# Fitting a nanobody to a MIP18 family-like domain

A tyrosine, with its broad ring and hydrogen-bonding hydroxyl, stands on a beta strand of our target, a bacterial MIP18 family-like domain-containing protein. The site around it takes in neighboring strands, loops and helices. Here we compare variants of a nanobody (VHH) against this protein.

Target sequence: MTEQTPNIELKEEQVIEAIKQVHDPEIPVNIYELGLIYEINIYPVNNVHILMTLTSPSCPAAELIPGQVESSVRAIEGVNDVQVELTFDPPYSTDRMTEAAKLTLGFL

Starting nanobody: QLQLVESGGGLVQAGGSLRLSCTASGSTHSMGWFRQGPGKEREFVAVIFFRGGITYYVDSVKGRFTISRDNAKNTLYLQMNSLKSEDTAVYYCAAPRVRKIGSYYWGKGTRVTVSS

In silico complex, binder last:
């Protein structure tokens, strides 16, 4: 029996805020601002699918970051299921960083 | 730019079956079906994720509709069984756009009419 049955509709902004709690262990910027998120899809009833990448396929955090994303999103009240899919197609590009992330990292 | 072309719509008697097809011009990570009934907003029907084969359905079609994919033909299918008059709609094939969250590529639609 799940407490998430009352008619709270999960909003994309809530998922984004949860994802922003996740940081790369070696880069001082959250993974959303790094541009690691390719898709956020919310399906009935509050089933969340996230397509994401990493800065490289050999990133040491490859097994950590997707799990941290899943845990952070699953903690949102009303979420039913969370599927986090890792892909490198298309490959990551630093052009995906937000302007704020570029400033923090010294690209600007 | 991803192009999606649907086919297989038509007129069918309640209780009958139809199979919709959608051919994609390129690769995607998922594809799905939406529908728009007369005077209604477009609603989600089903999605399949190509890695792992995970599917989600709107509750009203669960157990009656099956989404599937032929990867070799780059073709998405929707098998619709036990059709009801409320399934009457234009059915759209859709795929998410990677660079713009919440945005989709859409097909032209294929009309399904279920008569009683």
């Amino acid at each position: 029996m799940t407490e998430q049955t009352p008619n709270i509709e999960l909003k994309e902004e809530q998922v984004i805020e949860a994802i922003k709690q996740v940081h790369d262990p070696e880069i001082p910027v959250n993974i959303y601002e790094l541009g690691l998120i390719y898709e956020i899809n919310i399906y009935p009833v509050n089933n969340v699918h996230i397509l994401m990448t990493l800065t490289s396929p050999s990133c040491p955090a490859a097994e950590l970051i997707p799990g941290q994303v899943e845990s952070s999103v699953r903690a949102i009240e009303g979420v039913n299921d969370v599927q986090v899919e890792l892909t490198f197609d298309p490959p990551y590009s630093t052009d995906r960083m937000t302007e704020a992330a570029k400033l923090t990292l010294g690209f600007l | 730019q991803l192009q999606l072309v649907e086919s297989g719509g038509g007129l069918v008697q309640a209780g009958g079956s139809l199979r919709l097809s959608c051919t994609a011009s390129g690769s995607t990570h998922s594809m799905g079906w939406f529908r728009q009934g007369p005077g209604k907003e477009r609603e989600f029907v089903a999605v399949i994720f190509f890695r792992g084969g995970i599917t989600y359905y709107v509750d009203s079609v669960k157990g009656r509709f099956t989404i599937s994919r032929d990867n070799a033909k780059n073709t998405l299918y929707l098998q619709m069984n036990s059709l009801k008059s409320e399934d009457t709609a234009v059915y759209y094939c859709a795929a998410p756009r990677v660079r713009k969250i919440g945005s989709y590529y859409w097909g032209k639609g294929t009309r399904v009419t279920v008569s009683s």

All structures and outcomes here are computed predictions, and none comes from an assay. Residues are numbered sequentially along each chain, without an antibody numbering scheme. Every mutation is made in the binder and judged against the best design so far.

## Trial 1: p.Tyr56Phe

Q: Binder Tyr56 lies just after CDR2, the second antigen-binding loop. Its contacts are unknown because the starting design cannot be placed reliably on the target. What does removing its hydroxyl do?

A: Predicted affinity falls, and Tyr56 stays. The variant's placement is also uncertain, so contacts cannot explain the loss.

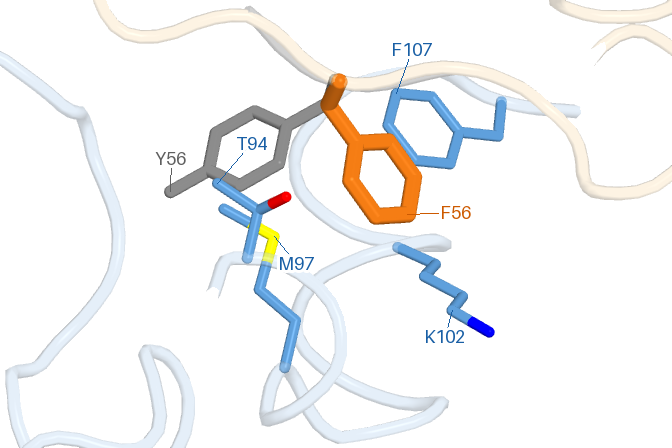
The p.Tyr56Phe site, with the old binder laid onto the new pose, shows the old side chain in gray, the new one in orange and target Thr94, Met97, Lys102 and Phe107 in blue. In every panel, a dashed line is a polar contact in that particular model; some don't hold up in repeat predictions, and the text doesn't count them.

## Trial 2: p.Tyr56Ile

Q: What if the same tyrosine, its partners still unknown, becomes a branched, aliphatic isoleucine?

A: This mutation is expected to hurt and is set aside. No dependable pose emerges. Since both replacements lack a hydroxyl, that group may matter here.

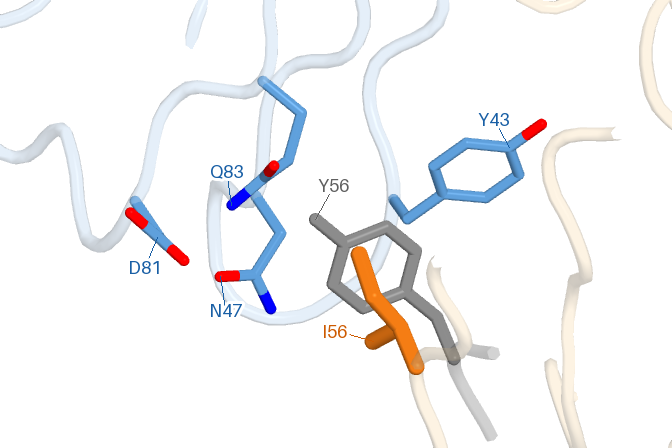
The p.Tyr56Ile mutation is shown with target Tyr43, Asn47, Asp81 and Gln83.

## Trial 3: p.Phe49Ser

Q: Binder Phe49, in CDR2, has no contacts we can trust. How does a small, polar serine compare?

A: Predicted binding is weaker, so the starting design remains the best so far. Serine may be too short to reach the target, but the pose is too uncertain to tell.

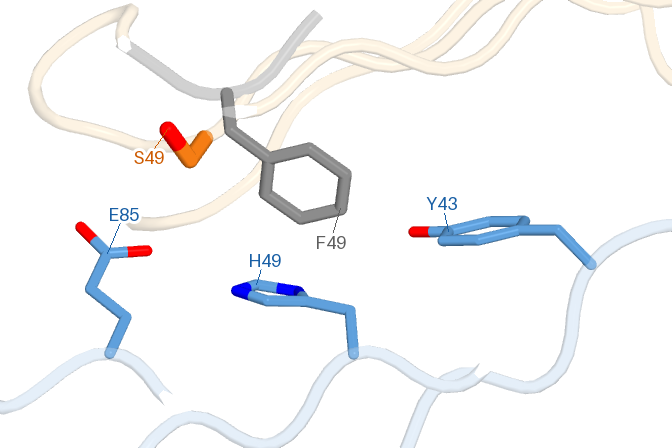
Target Tyr43, His49 and Glu85 appear with p.Phe49Ser.

## Trial 4: p.Arg51Lys

Q: The partners of binder Arg51, also in CDR2, are unresolved. What follows when lysine keeps the positive charge but carries it on a smaller group?

A: Predicted affinity rises, and Lys51 is carried forward. The complex now has a credible pose, with the lysine resting against Glu85 on a target strand. Arginine's bulkier tip may fit this spot poorly.

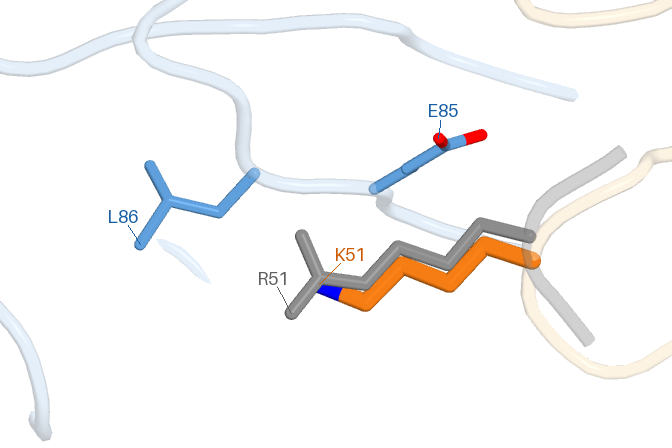
A close-up of p.Arg51Lys includes target Glu85 and Leu86.

## Trial 5: p.His29Tyr

Q: In CDR1, binder His29 lies against target Leu51 and Thr87 and hydrogen-bonds to the backbone of target Asp89. How does tyrosine fare in its place?

A: Predicted binding is far weaker, and His29 is retained. The variant no longer docks convincingly. The longer tyrosine probably cannot reproduce histidine's combination of close packing and hydrogen-bond geometry.

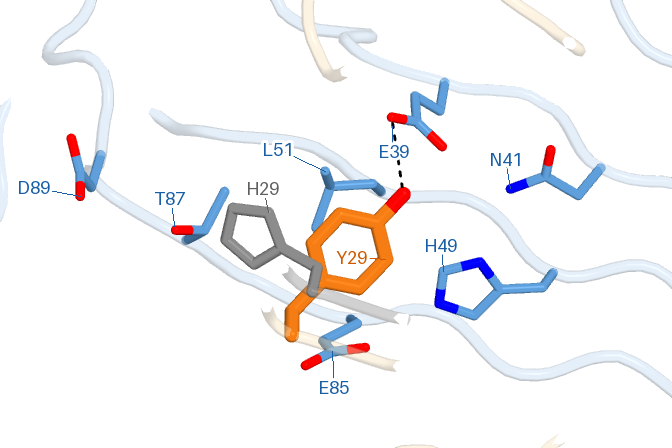
The view of p.His29Tyr includes target Leu51, Glu85, Thr87 and Asp89.

## Trial 6: p.Tyr104Trp

Q: Binder Tyr104, at the end of CDR3, hydrogen-bonds to target Asn41. What happens with tryptophan's double ring?

A: The mutation is predicted to be deleterious and is dropped. The pose becomes unreliable, possibly because the larger ring is hard to accommodate.

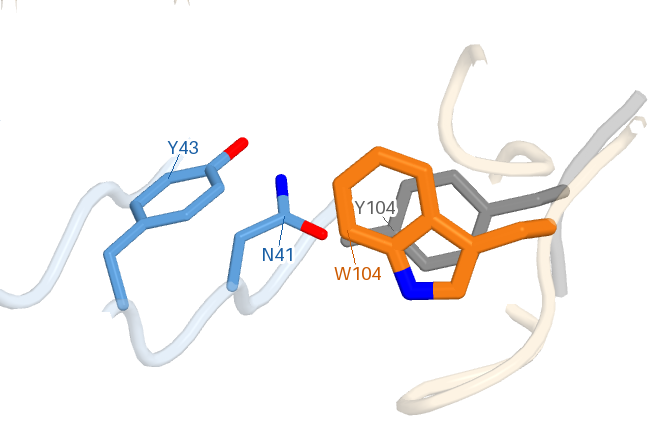
Target Asn41 and Tyr43 are drawn with p.Tyr104Trp.

## Trial 7: p.Phe49Arg

Q: In the best design so far, binder Phe49 leans on the rings of target Tyr43 and His49. What does a long, positively charged arginine do here?

A: Predicted affinity rises sharply, and Arg49 is kept alongside Lys51. Arginine preserves both ring contacts, hydrogen-bonds to target Tyr43 and forms salt bridges with target Glu39 and Glu85. Matching both the aromatic and the acidic character of these strands likely explains the gain.

Elsewhere, binder His29 gains packing against target Asp89. Three contacts disappear: binder Ile54 with target Gln83, and the hydrogen bonds from binder Tyr56 and Tyr104 to target Asp81 and Asn41, respectively.

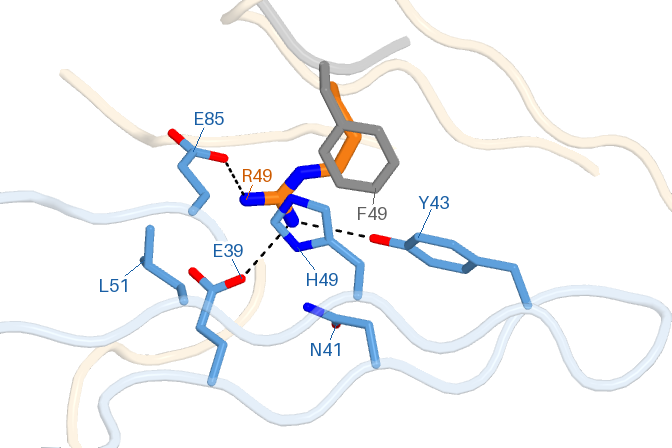
The p.Phe49Arg mutation appears among target Glu39, Tyr43, His49 and Glu85.

## Trial 8: p.Pro96His

Q: Binder Pro96, early in CDR3, sits against target Glu39. What is the effect of a histidine?

A: It is expected to hurt badly, so Pro96 stays. The binder can no longer be positioned with confidence. Proline restricts the backbone and may hold CDR3 in a shape that fits the target.

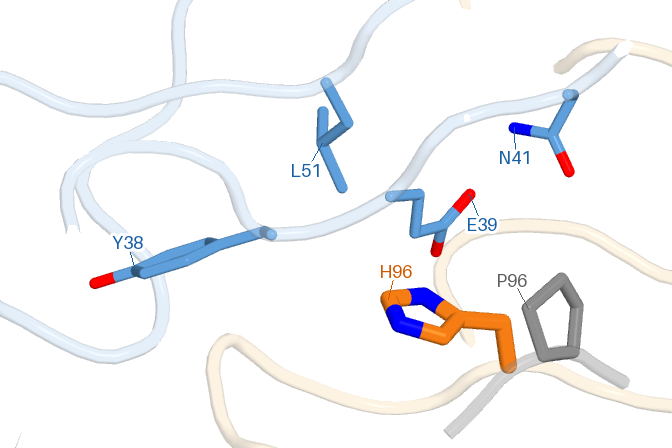
The p.Pro96His variant is laid onto the earlier design's pose, with target Tyr38, Glu39, Asn41 and Leu51.

## Trial 9: p.Lys51Asn

Q: Binder Lys51 contacts target Glu85. How does a shorter, uncharged asparagine compare?

A: The exchange is predicted to be neutral, and Lys51 remains. Asparagine still packs against the glutamate and adds a hydrogen bond to it, which suggests that a positive charge is optional here.

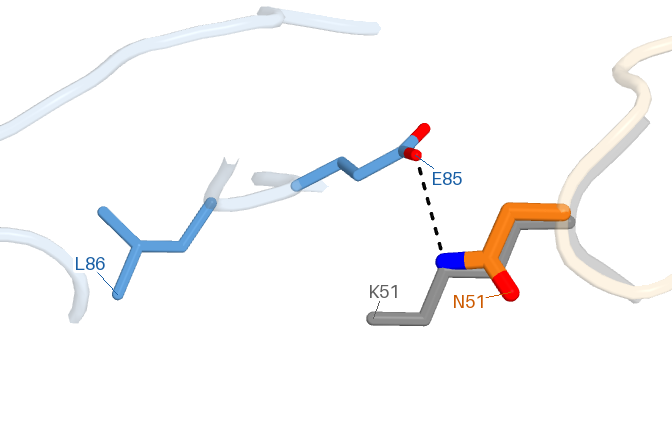
Target Glu85 and Leu86 accompany p.Lys51Asn.

## Trial 10: p.Arg99Gly

Q: In CDR3, binder Arg99 shares a backbone-to-backbone hydrogen bond with target Tyr38. It also packs against target Tyr38, Pro90 and the similarly charged Arg96. What happens when glycine removes the side chain?

A: Predicted binding is stronger, and Gly99 joins the best design so far. Only the backbone hydrogen bond survives. Relief of repulsion between the two arginines probably outweighs the lost packing, although glycine's flexibility could also contribute.

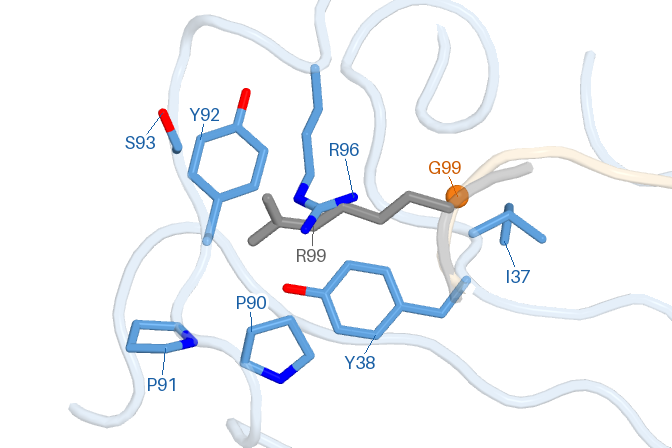
A close-up of p.Arg99Gly includes target Tyr38, Pro90 and Arg96.

## Trial 11: p.Tyr104Phe

Q: Binder Tyr104 now only grazes target Asn41. Does its hydroxyl matter?

A: Predicted affinity is about the same without it, and Tyr104 stays. Phenylalanine makes no consistent target contact. This suggests that tryptophan's trouble in trial 6 lies in its bulk, though the two backgrounds differ.

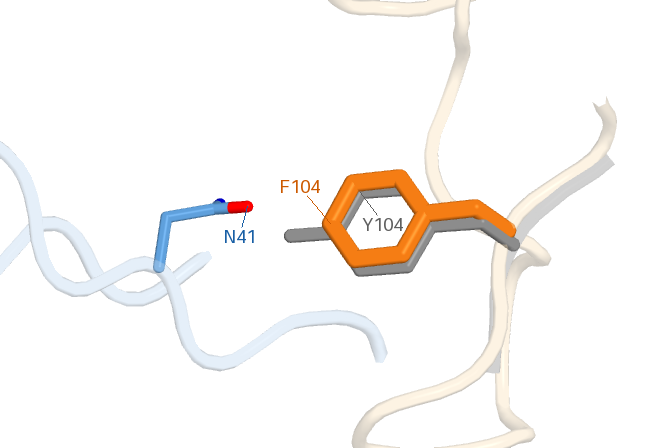
The p.Tyr104Phe mutation is drawn with target Asn41.

## Trial 12: p.Arg97Leu

Q: Binder Arg97, in CDR3, makes marginal contact with target Tyr38. What does a hydrophobic leucine change?

A: It is expected neither to help nor to hurt, so Arg97 is retained. Leucine only brushes target Tyr38 and Glu39, and neither side chain seems to contribute much to the interface.

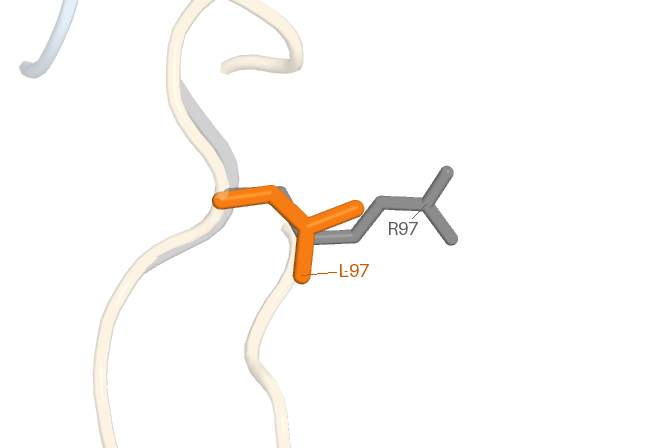
The p.Arg97Leu site is shown with no target residue near enough to draw.

## Trial 13: p.Arg49Ser

Q: Binder Arg49 pairs with target Glu39 and Glu85, lies against target Tyr43 and His49, and hydrogen-bonds to that tyrosine. How does serine fare in this setting?

A: Predicted affinity falls, and Arg49 stays. Serine scarcely reaches target His49 and Glu85, and binder Lys51 loses its contact with that glutamate. Binder Ser30 gains hydrogen bonding to target Glu39, and binder Ile54 meets target Gln83 again, but these apparently cannot replace the arginine's network.

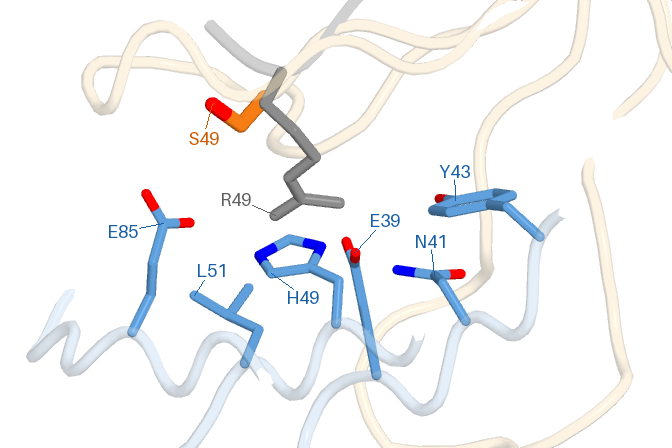
Target Glu39, Tyr43, His49 and Glu85 are shown around p.Arg49Ser.

## Trial 14: p.Lys51Asn

Q: Binder Lys51 still rests on target Glu85. What does asparagine do now that the binder carries Gly99?

A: Predicted binding is essentially unchanged, and lysine is kept. Asparagine again packs against the glutamate and hydrogen-bonds to it, so either polar side chain appears to serve.

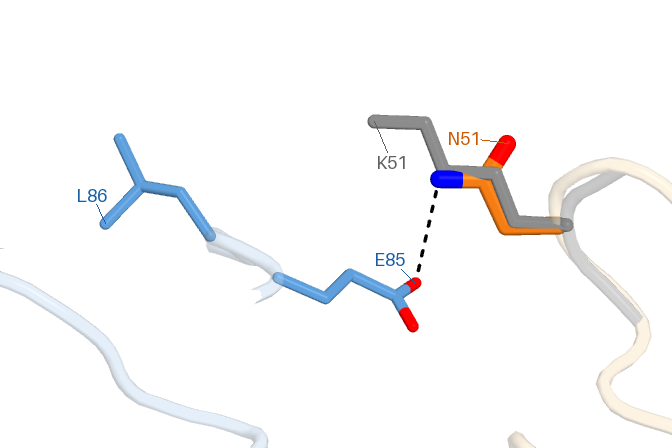
The p.Lys51Asn mutation is pictured with target Glu85 and Leu86.

## Trial 15: p.Pro96Thr

Q: Binder Pro96 touches target Glu39. What about threonine, which is close to proline in size?

A: The mutation is predicted to be strongly deleterious, and Pro96 remains. No trustworthy pose is found. Because threonine and histidine both fare poorly, the loss of proline's backbone constraint is a likelier cause than size alone.

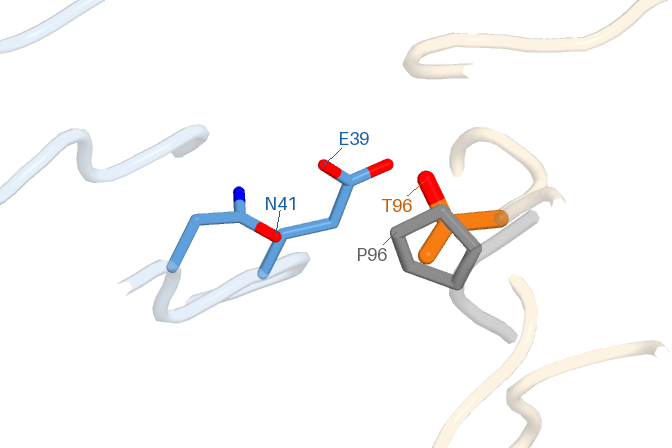
The p.Pro96Thr variant is overlaid on the earlier design's pose, with target Glu39 and Asn41.

## Trial 16: p.Ser27His

Q: Binder Ser27, in CDR1, lightly touches Asp89 in a target loop. What does histidine's longer reach do?

A: Predicted affinity holds roughly steady, so Ser27 stays. Histidine hydrogen-bonds to the aspartate, but that bond may merely replace one to water.

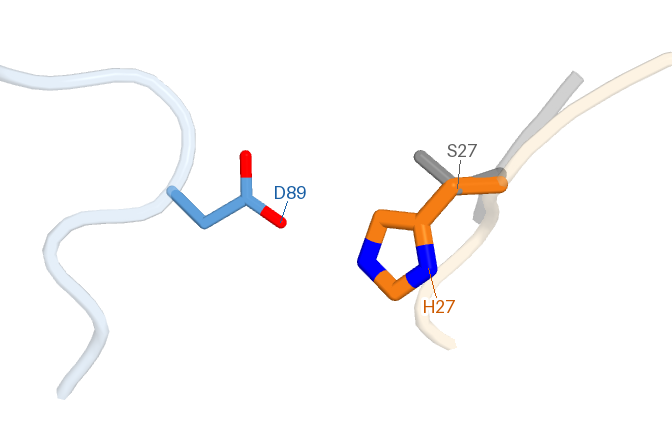
Target Asp89 appears with p.Ser27His.

## Trial 17: p.Ser27Ala

Q: What if binder Ser27, with its faint contact to target Asp89, loses its hydroxyl and becomes alanine?

A: The mutation is predicted to be neutral and is not carried forward. Alanine has no persistent target partner, so this position seems to contribute little.

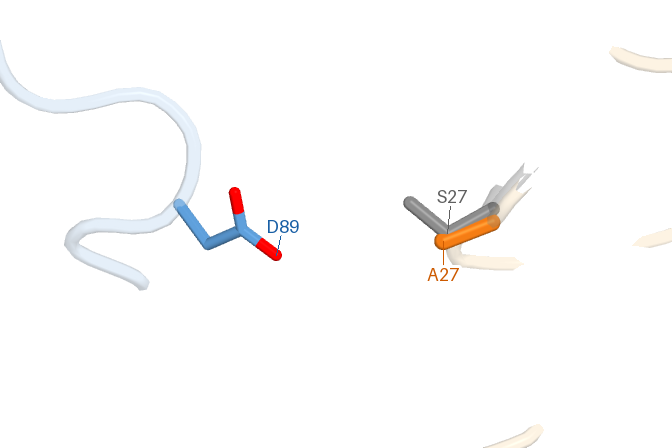
A close-up shows p.Ser27Ala and target Asp89.

## The best design overall

The best design combines p.Phe49Arg, p.Arg51Lys and p.Arg99Gly. Its predicted binding is far stronger than the starting nanobody's, and its interface is modelled with confidence.

Final sequence: QLQLVESGGGLVQAGGSLRLSCTASGSTHSMGWFRQGPGKEREFVAVIRFKGGITYYVDSVKGRFTISRDNAKNTLYLQMNSLKSEDTAVYYCAAPRVGKIGSYYWGKGTRVTVSS

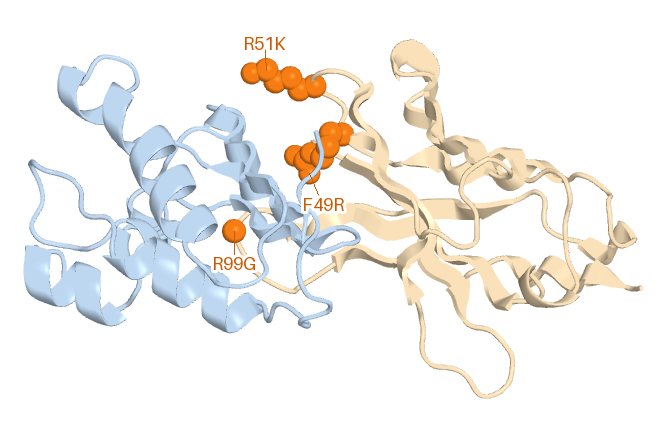
The whole final complex shows the target in pale blue and the binder in pale orange, with side chains that differ from the start as orange spheres.

## What this target wants from a binder

The predictions favor arginine at binder position 49, where one side chain reaches target Glu39, Glu85, Tyr43 and His49. They also favor histidine at binder position 29, against target Leu51, Thr87 and the Asp89 backbone, and proline at binder position 96, beside target Glu39. Lysine or asparagine suits binder position 51 next to target Glu85. Glycine suits binder position 99, where the backbone supplies the hydrogen bond to target Tyr38.

Hydrophobic and aromatic residues complete the modelled interface. Binder Phe44, Val47 and Tyr56 gather around target Tyr43. Binder Val98 meets target Tyr38 and Pro90, while binder Ile101 nestles among target Glu12, Tyr32, Ile37, Glu39 and Ile40. Of these binder residues, only Tyr56 is varied, and tyrosine is preferred there in the starting design.

Binder positions 27 and 97 tolerate the replacements tried, and 104 accepts phenylalanine. The predictions argue most strongly against replacing binder Pro96 or putting tyrosine at 29. They also disfavor serine at 49, arginine at 51, tryptophan at 104, and an arginine at 99 that brings positive charge close to target Arg96.